Side-chain replacements in a minibinder against a YlxR domain-containing protein

Target, a YlxR domain-containing protein from Agrococcus (possibly a single domain): MNPDPLVEERAPQAHASRDQCKPGVSPVMLNSIRTCLGCRARVEPSHLVRIAAQDGQAVVDLDRRLPGRGAWVHPTQRCAERALRAIPRALRQRHLDTSPIARWAQDGLV

Starting binder, a helical design of 82 residues: NRRREFYRRVYERADEQAEANPEMDAELVADDAENLLMEEEEGSAFGEELDEFYESPESERMYRRLVRWLRRRLRRLRRAAQ

The site is rich in positive charge. On one side, target Ile33 leads into a strand carrying Arg34 and Thr35. Elsewhere the target presents Arg89 on a helix and Arg69, Arg92 and Arg94 on loops. The binder meets them mainly with its acidic helices 2 and 3.

All structures and outcomes here are computed rather than measured, so real binding may differ. Each design is compared with the template, meaning the best design so far. Target residues are labelled as such, and all others belong to the binder.

1. Glu34→Leu replaces a helix 2 acid that forms salt bridges with target Arg69 and Arg92. In the prediction, the change seems to hurt, and the starting binder remains the template. The model finds no reliable placement for the variant, probably because leucine offers these arginines no opposite charge.

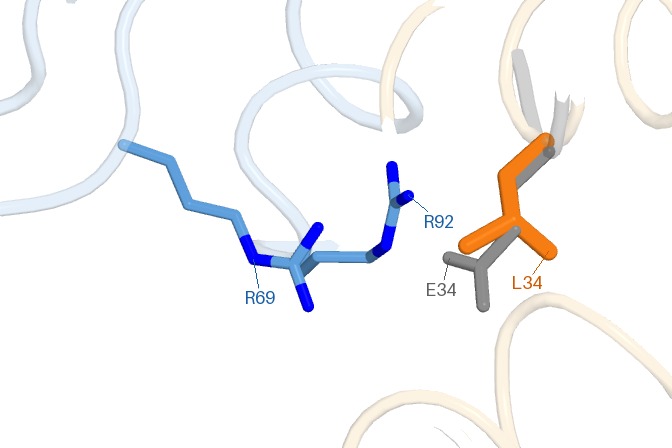
Glu34→Leu overlaid on the template pose near target Arg69 and Arg92, with the old side chain gray, the new one orange and target residues blue. The close-ups each come from a single predicted structure, whose polar contacts are dashed; the description keeps to bonds found in a majority of the models.

2. Arg65→Ala trims a helix 4 side chain that rests against target Asp4. Per the model, this probably does not alter affinity, so the template stands. The binder shifts and Ala65 has no lasting partner, suggesting that the original contact contributes little.

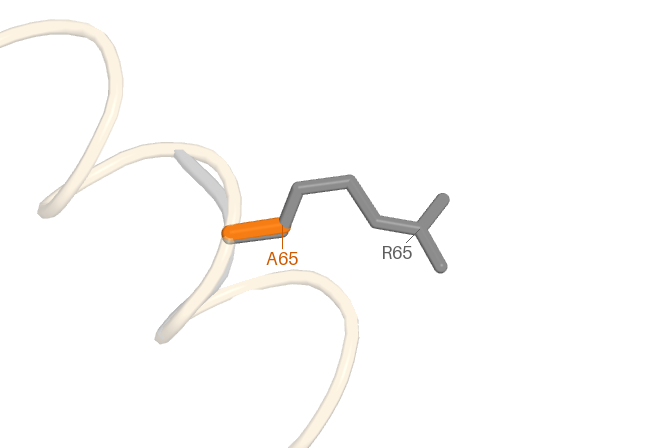
Arg65→Ala, with no target residue near enough to draw.

3. Asp51→Glu lengthens a helix 3 acid that lies against target Arg89 and Arg94, forming a salt bridge with the former. The predicted result is a setback, and the replacement is dropped. No dependable complex emerges, so contacts cannot explain the loss. Evidently, conserving a charge does not make a replacement safe.

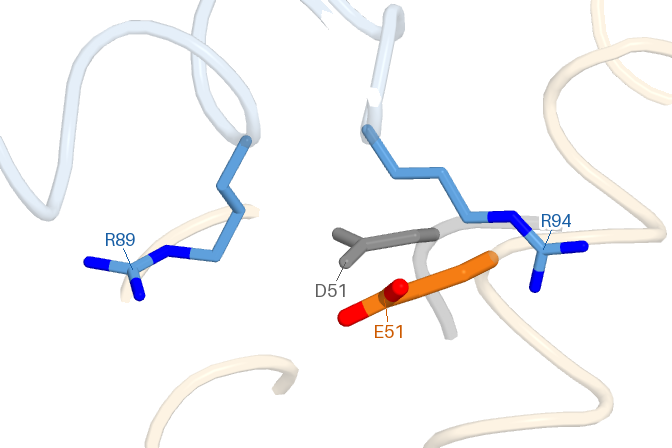
Asp51→Glu beside target Arg89 and Arg94.

4. Asp31→Ser on helix 2 and Glu52→Leu on helix 3 remove acids paired with target Arg69 and Arg94, respectively. What they produce is weaker predicted binding, and neither is kept. The binder's placement becomes uncertain. Lost charge pairing is a plausible cause, though the blame cannot be divided between the replacements.

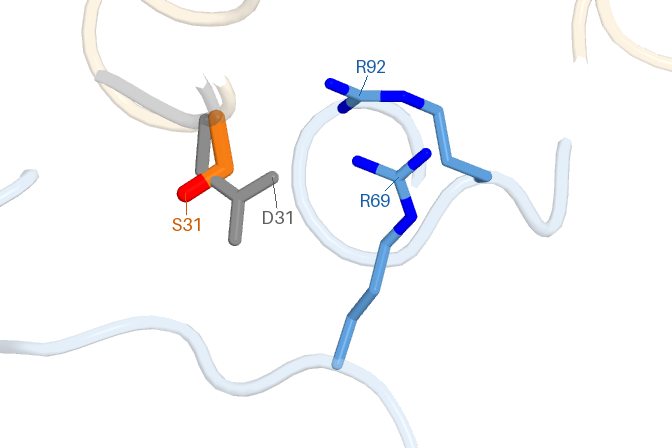
Asp31→Ser overlaid on the template pose near target Arg69 and Arg92.

5. Asp51→Trp puts a large aromatic group in place of the acid lying against target Arg89 and Arg94. With it, the modelled binder may well bind more avidly, and this design becomes the template. In a shifted pose, Trp51 lies against target Pro88, Arg89, Gln93 and Arg94. Asp25 also reaches target Met29, Met38 meets target Arg92, and Glu39 meets target Arg89. Arginine can stack on aromatic rings as well as pair with acids, and this broader packing probably outweighs the lost salt bridge.

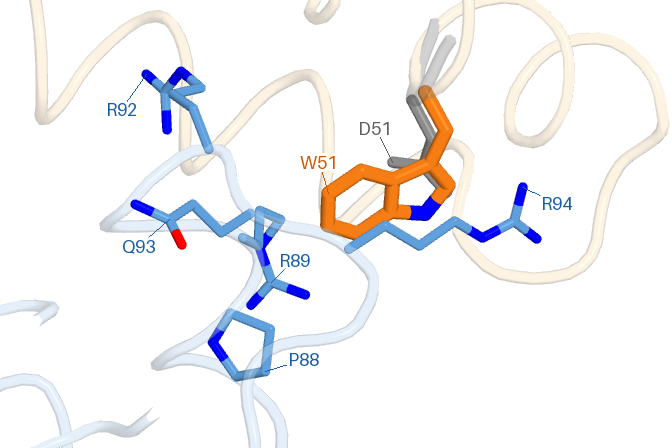
Asp51→Trp among target Pro88, Arg89, Arg92, Gln93 and Arg94.

6. Tyr63→Arg replaces a helix 4 ring that leans on target Arg69. The change seems to do nothing to predicted binding, so the template keeps tyrosine. The pose moves, Arg63 sits near the like charge of target Arg69, and Asp25 leaves target Met29. Nearby binder acids may soften the repulsion.

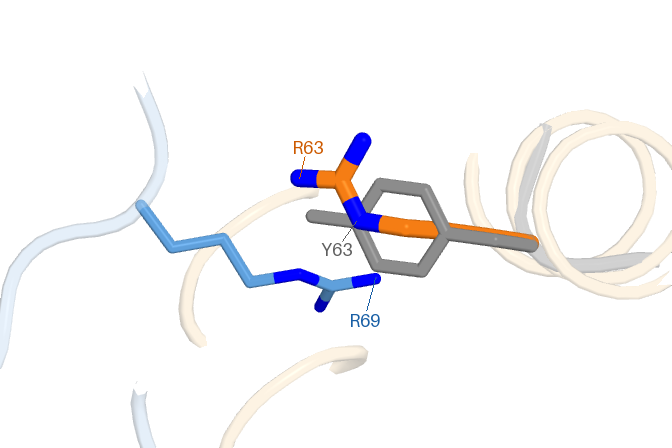
Tyr63→Arg next to target Arg69.

7. Ala20→Glu adds an acid at a helix 1 position with no consistent target contact. Per the model, affinity probably stays about the same, and the replacement is not adopted. The binder shifts and Glu20 forms a salt bridge with target Arg42. Such a pair may barely repay the cost of displacing water from its charges.

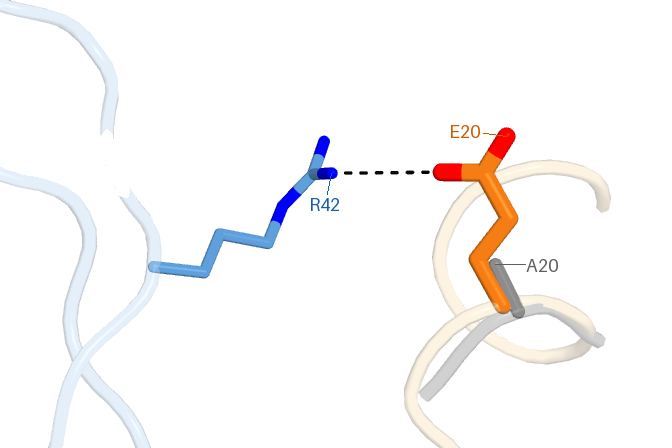
Ala20→Glu next to target Arg42.

8. Glu34→Met and Met38→Phe both alter helix 2, where Glu34 pairs with target Arg69 and Arg92 and Met38 lies against target Arg89 and Arg92. In sum, the prediction is a setback, and the template is unchanged. In the altered pose, Met34 only grazes target Arg92, while Phe38 retains target Arg89. Met24 gains contact with target Arg42, but Asp25 leaves target Met29 and Asn35 loses its hydrogen bond to target Arg92. Design 1 makes the missing acid a likely contributor, although the phenylalanine's share is unknown.

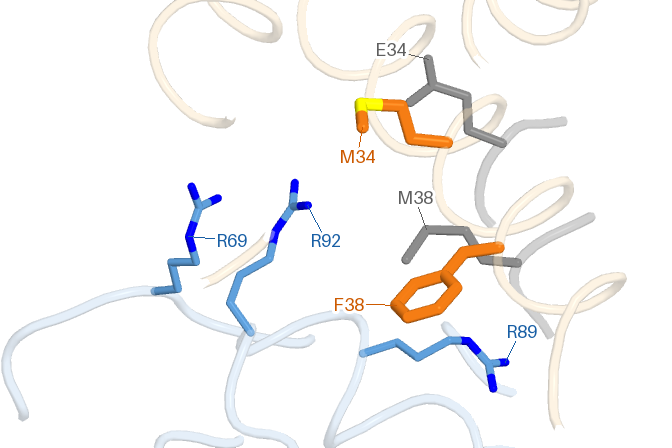
Glu34→Met and Met38→Phe with target Arg69, Arg89 and Arg92.

9. Glu34→Trp replaces the partner of target Arg69 and Arg92, while Leu36→Val shortens a helix 2 residue that brushes target Arg40. What this pair produces is much weaker predicted binding, and it is set aside. The model cannot settle on a complex. An aromatic ring may be unable to stand in for the acid here as it does at position 51, though the valine could also matter.

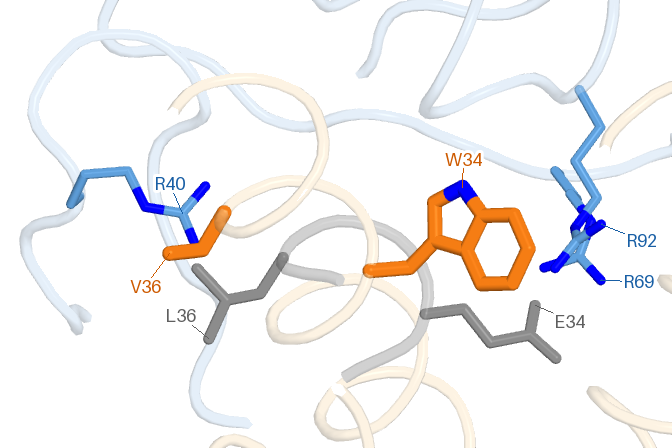
Glu34→Trp and Leu36→Val with target Arg40, Arg69 and Arg92.

10. Glu60→Leu removes a helix 4 acid that has no stable target partner. With this replacement, the modelled binder may well bind less avidly, so Glu60 stays. Leu60 also finds no partner, the pose shifts, and Asp25 loses target Met29. Direct contacts explain little, but the acid may provide longer-range attraction to the positive site.

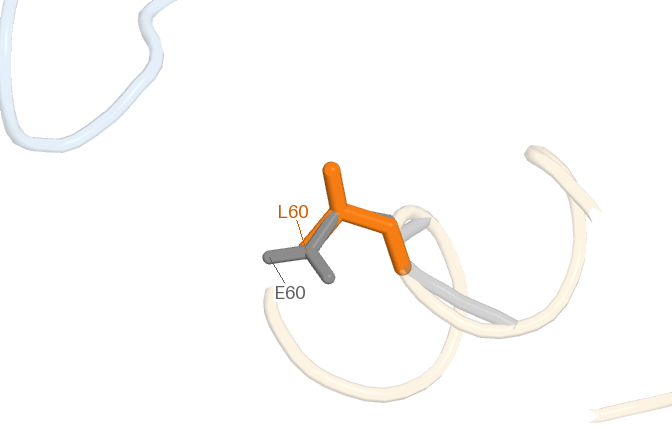
Glu60→Leu, with no target residue within drawing range.

11. Tyr54→Met exchanges a helix 3 ring lying against target Arg92 for a flexible side chain. The change seems to make no real difference in the model, and the template stands. Met54 still covers target Arg92, although the shifted pose separates Asp25 from target Met29 and Trp51 from target Gln93. Packing here apparently needs no ring.

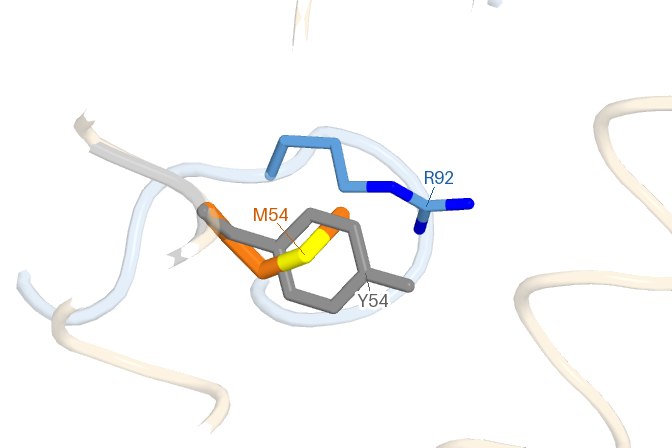
Tyr54→Met beside target Arg92.

12. Glu34→Tyr places a neutral, polar ring where the acid bridges target Arg69 and Arg92. Per the model, this probably lowers affinity sharply, and the design is discarded. No convincing bound arrangement appears. As with the other replacements here, the likely problem is lost negative charge, which a hydroxyl group cannot supply.

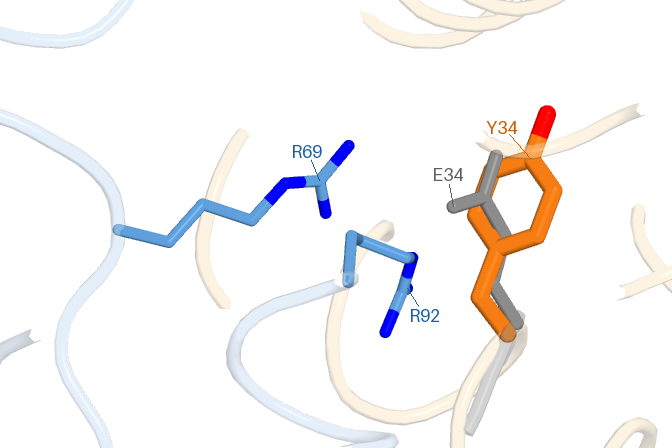
Glu34→Tyr overlaid on the template pose near target Arg69 and Arg92.

13. Tyr54→Met and Tyr63→Arg together replace the rings resting on target Arg92 and Arg69, respectively. The computed verdict is an improvement, and both enter the template. Met54 stays against target Arg92, and Arg63 again approaches target Arg69. As the binder shifts, Asp25 leaves target Met29 and Glu60 gains a salt bridge with target Arg69, which may offset the repulsion. Each replacement is neutral alone, so the benefit appears to depend on the combination.

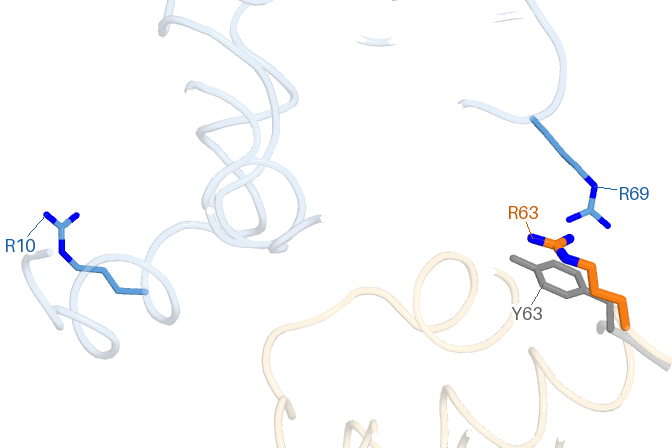
Tyr63→Arg with target Arg10 and Arg69.

14. Asn35→Asp and Met54→Asp add acids to helices 2 and 3. In the template, Asn35 touches target Ala90 and hydrogen-bonds to target Arg92, against which Met54 also rests. What the replacements produce is far weaker predicted binding, and neither is carried forward. The model gives no trustworthy pose. Aspartate lacks asparagine's hydrogen-bond donor and methionine's nonpolar reach, and either loss might outweigh the added attraction.

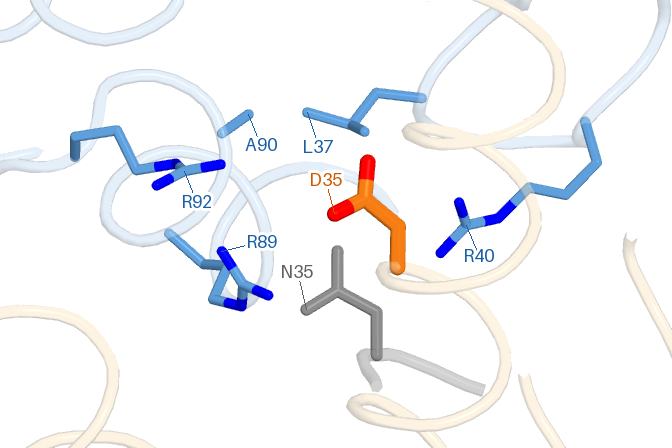
Asn35→Asp among target Leu37, Arg40, Arg89, Ala90 and Arg92.

15. Leu28→Gln introduces an amide at a helix 2 position that sits against target Arg34. With it, the modelled binder may well bind far more avidly, and this design becomes the template. Gln28 contacts target Arg34 and Thr35 and hydrogen-bonds to the latter's backbone. In the new pose, loop residues Glu23 and Asp25 form backbone-to-backbone hydrogen bonds with target Ile33, and Asp25 meets target Arg34, while Trp51 loses target Gln93. The amide probably anchors the target strand as leucine cannot, helping the binder loop settle alongside.

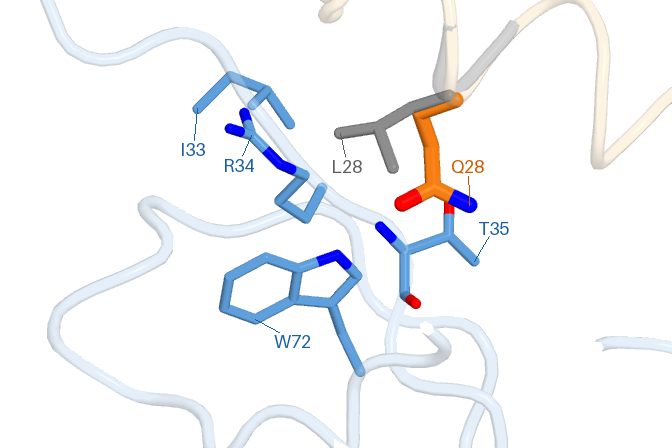
Leu28→Gln with target Ile33, Arg34, Thr35 and Trp72.

16. Tyr7→Met changes a helix 1 residue with no regular target contact, and Glu34→Met removes the acid paired with target Arg69 and Arg92. The changes seem to hurt predicted binding badly, so the template stands. Met7 remains unengaged, and Met34 only skims target Arg92. The shifted binder gains contacts, including salt bridges from Asp31 to target Arg92 and from Glu39 to target Arg40. However, Gln17 loses its hydrogen bond to target Arg42, and Asp25 its polar links to target Ser32 and Arg34. Earlier designs point to losing Glu34 as the likelier cause, without clearing Met7.

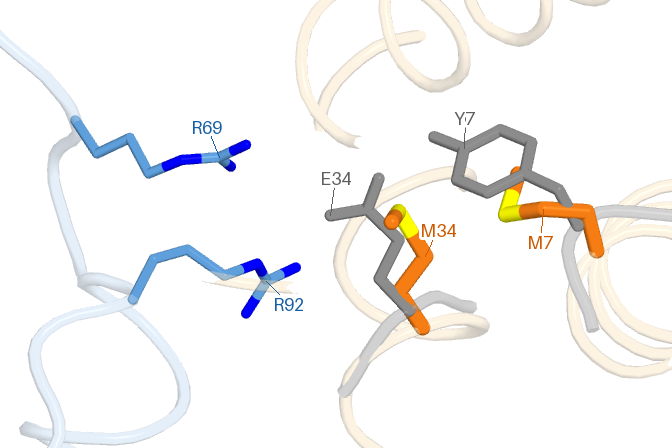
Glu34→Met and Tyr7→Met, shown with target Arg69 and Arg92.

17. Met38→Arg replaces the helix 2 side chain nestled against target Arg89 and Arg92. Per the model, this probably lowers affinity greatly, and methionine is retained. Arg38 touches target Arg89 and hydrogen-bonds to its backbone, but the pose changes. Glu34 loses its salt bridge to target Arg69, while Asn35 and Asp25 lose hydrogen bonds to target Arg92 and Ser32, respectively. Arg63 also nears target Arg92. Extra positive charge among these arginines likely disrupts the surrounding network.

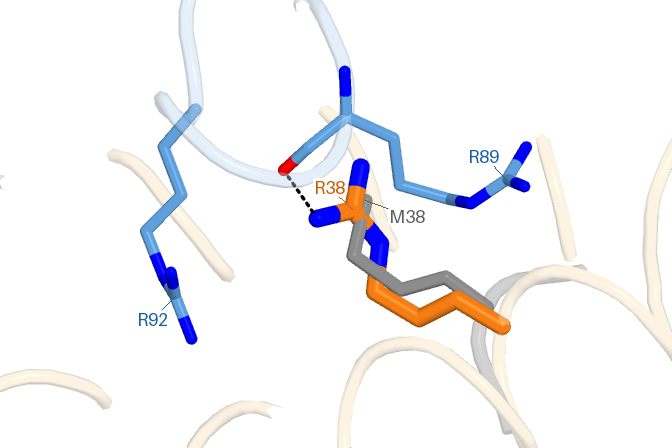
Met38→Arg beside target Arg89 and Arg92.

18. Arg78→His changes a helix 4 residue in marginal contact with target Ser32. The prediction amounts to a neutral change, and it is not adopted. With a shift in pose, His78 meets target Leu30 and Glu23 rests against target Ile33. Meanwhile, Asp25 loses its hydrogen bond to target Ser32, and Arg63 its packing against target Arg69. Gains and losses plausibly cancel.

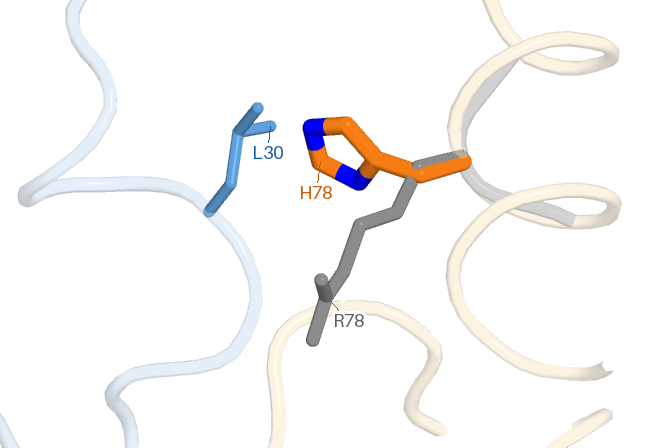
Arg78→His next to target Leu30.

19. Asp31→Lys reverses a helix 2 charge paired with target Arg69, and Met62→Gln changes a helix 4 residue without a persistent target contact. What they produce is much weaker predicted binding, and the template is kept. The binder has no well-defined placement. Repulsion between Lys31 and target Arg69 is a reasonable explanation, though neither replacement is tested alone.

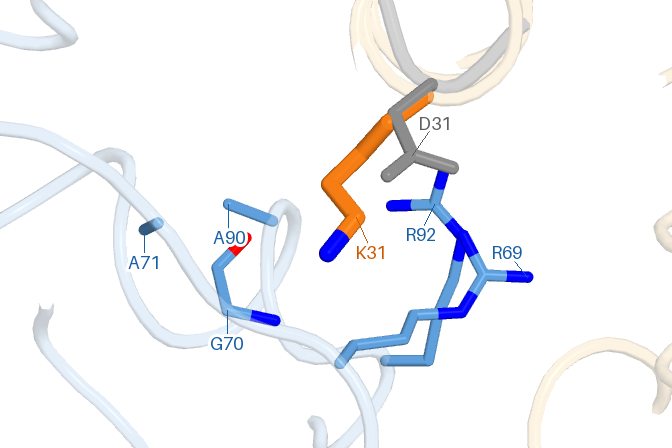
Asp31→Lys overlaid on the template pose near target Arg69, Gly70, Ala71, Ala90 and Arg92.

Design 15 is the best overall. It carries Leu28→Gln, Asp51→Trp, Tyr54→Met and Tyr63→Arg, has a confidently modelled interface, and is predicted to bind far better than the starting binder.

Its sequence: NRRREFYRRVYERADEQAEANPEMDAEQVADDAENLLMEEEEGSAFGEELWEFMESPESERMRRRLVRWLRRRLRRLRRAAQ

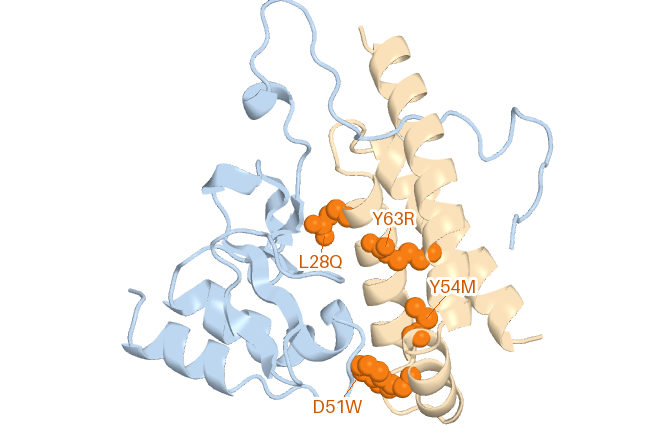
The whole final complex, with the target pale blue, the binder pale orange and the side chains that differ from the start as orange spheres.

For this target, the predictions favor well-placed acids facing the arginines. Glu34, bridging target Arg69 and Arg92, has the strongest support, since every design that replaces it fares worse. They also favor keeping Glu60 and Asp31, both paired with target Arg69 in the final complex, although the evidence for Asp31 comes only from double replacements.

Around target Arg89, Arg92 and Arg94, they favor uncharged packing surfaces, with tryptophan at position 51 and methionine at 38, alongside the hydrogen bond from Asn35. Methionine at 54 and arginine at 63 help in combination, though neither does alone. At the target strand, they strongly favor glutamine over leucine at 28, with its amide reaching the backbone of target Thr35 and the nearby binder loop pairing with target Ile33.

The predictions argue against neutral side chains at 34, arginine at 38, glutamate at 51 and probably lysine at 31. They also discourage adding acids indiscriminately: glutamate at 20 brings no gain, and aspartates at 35 and 54 together bring a large loss. Even on this positive surface, the favored binder combines charge pairing with broad packing and backbone hydrogen bonds.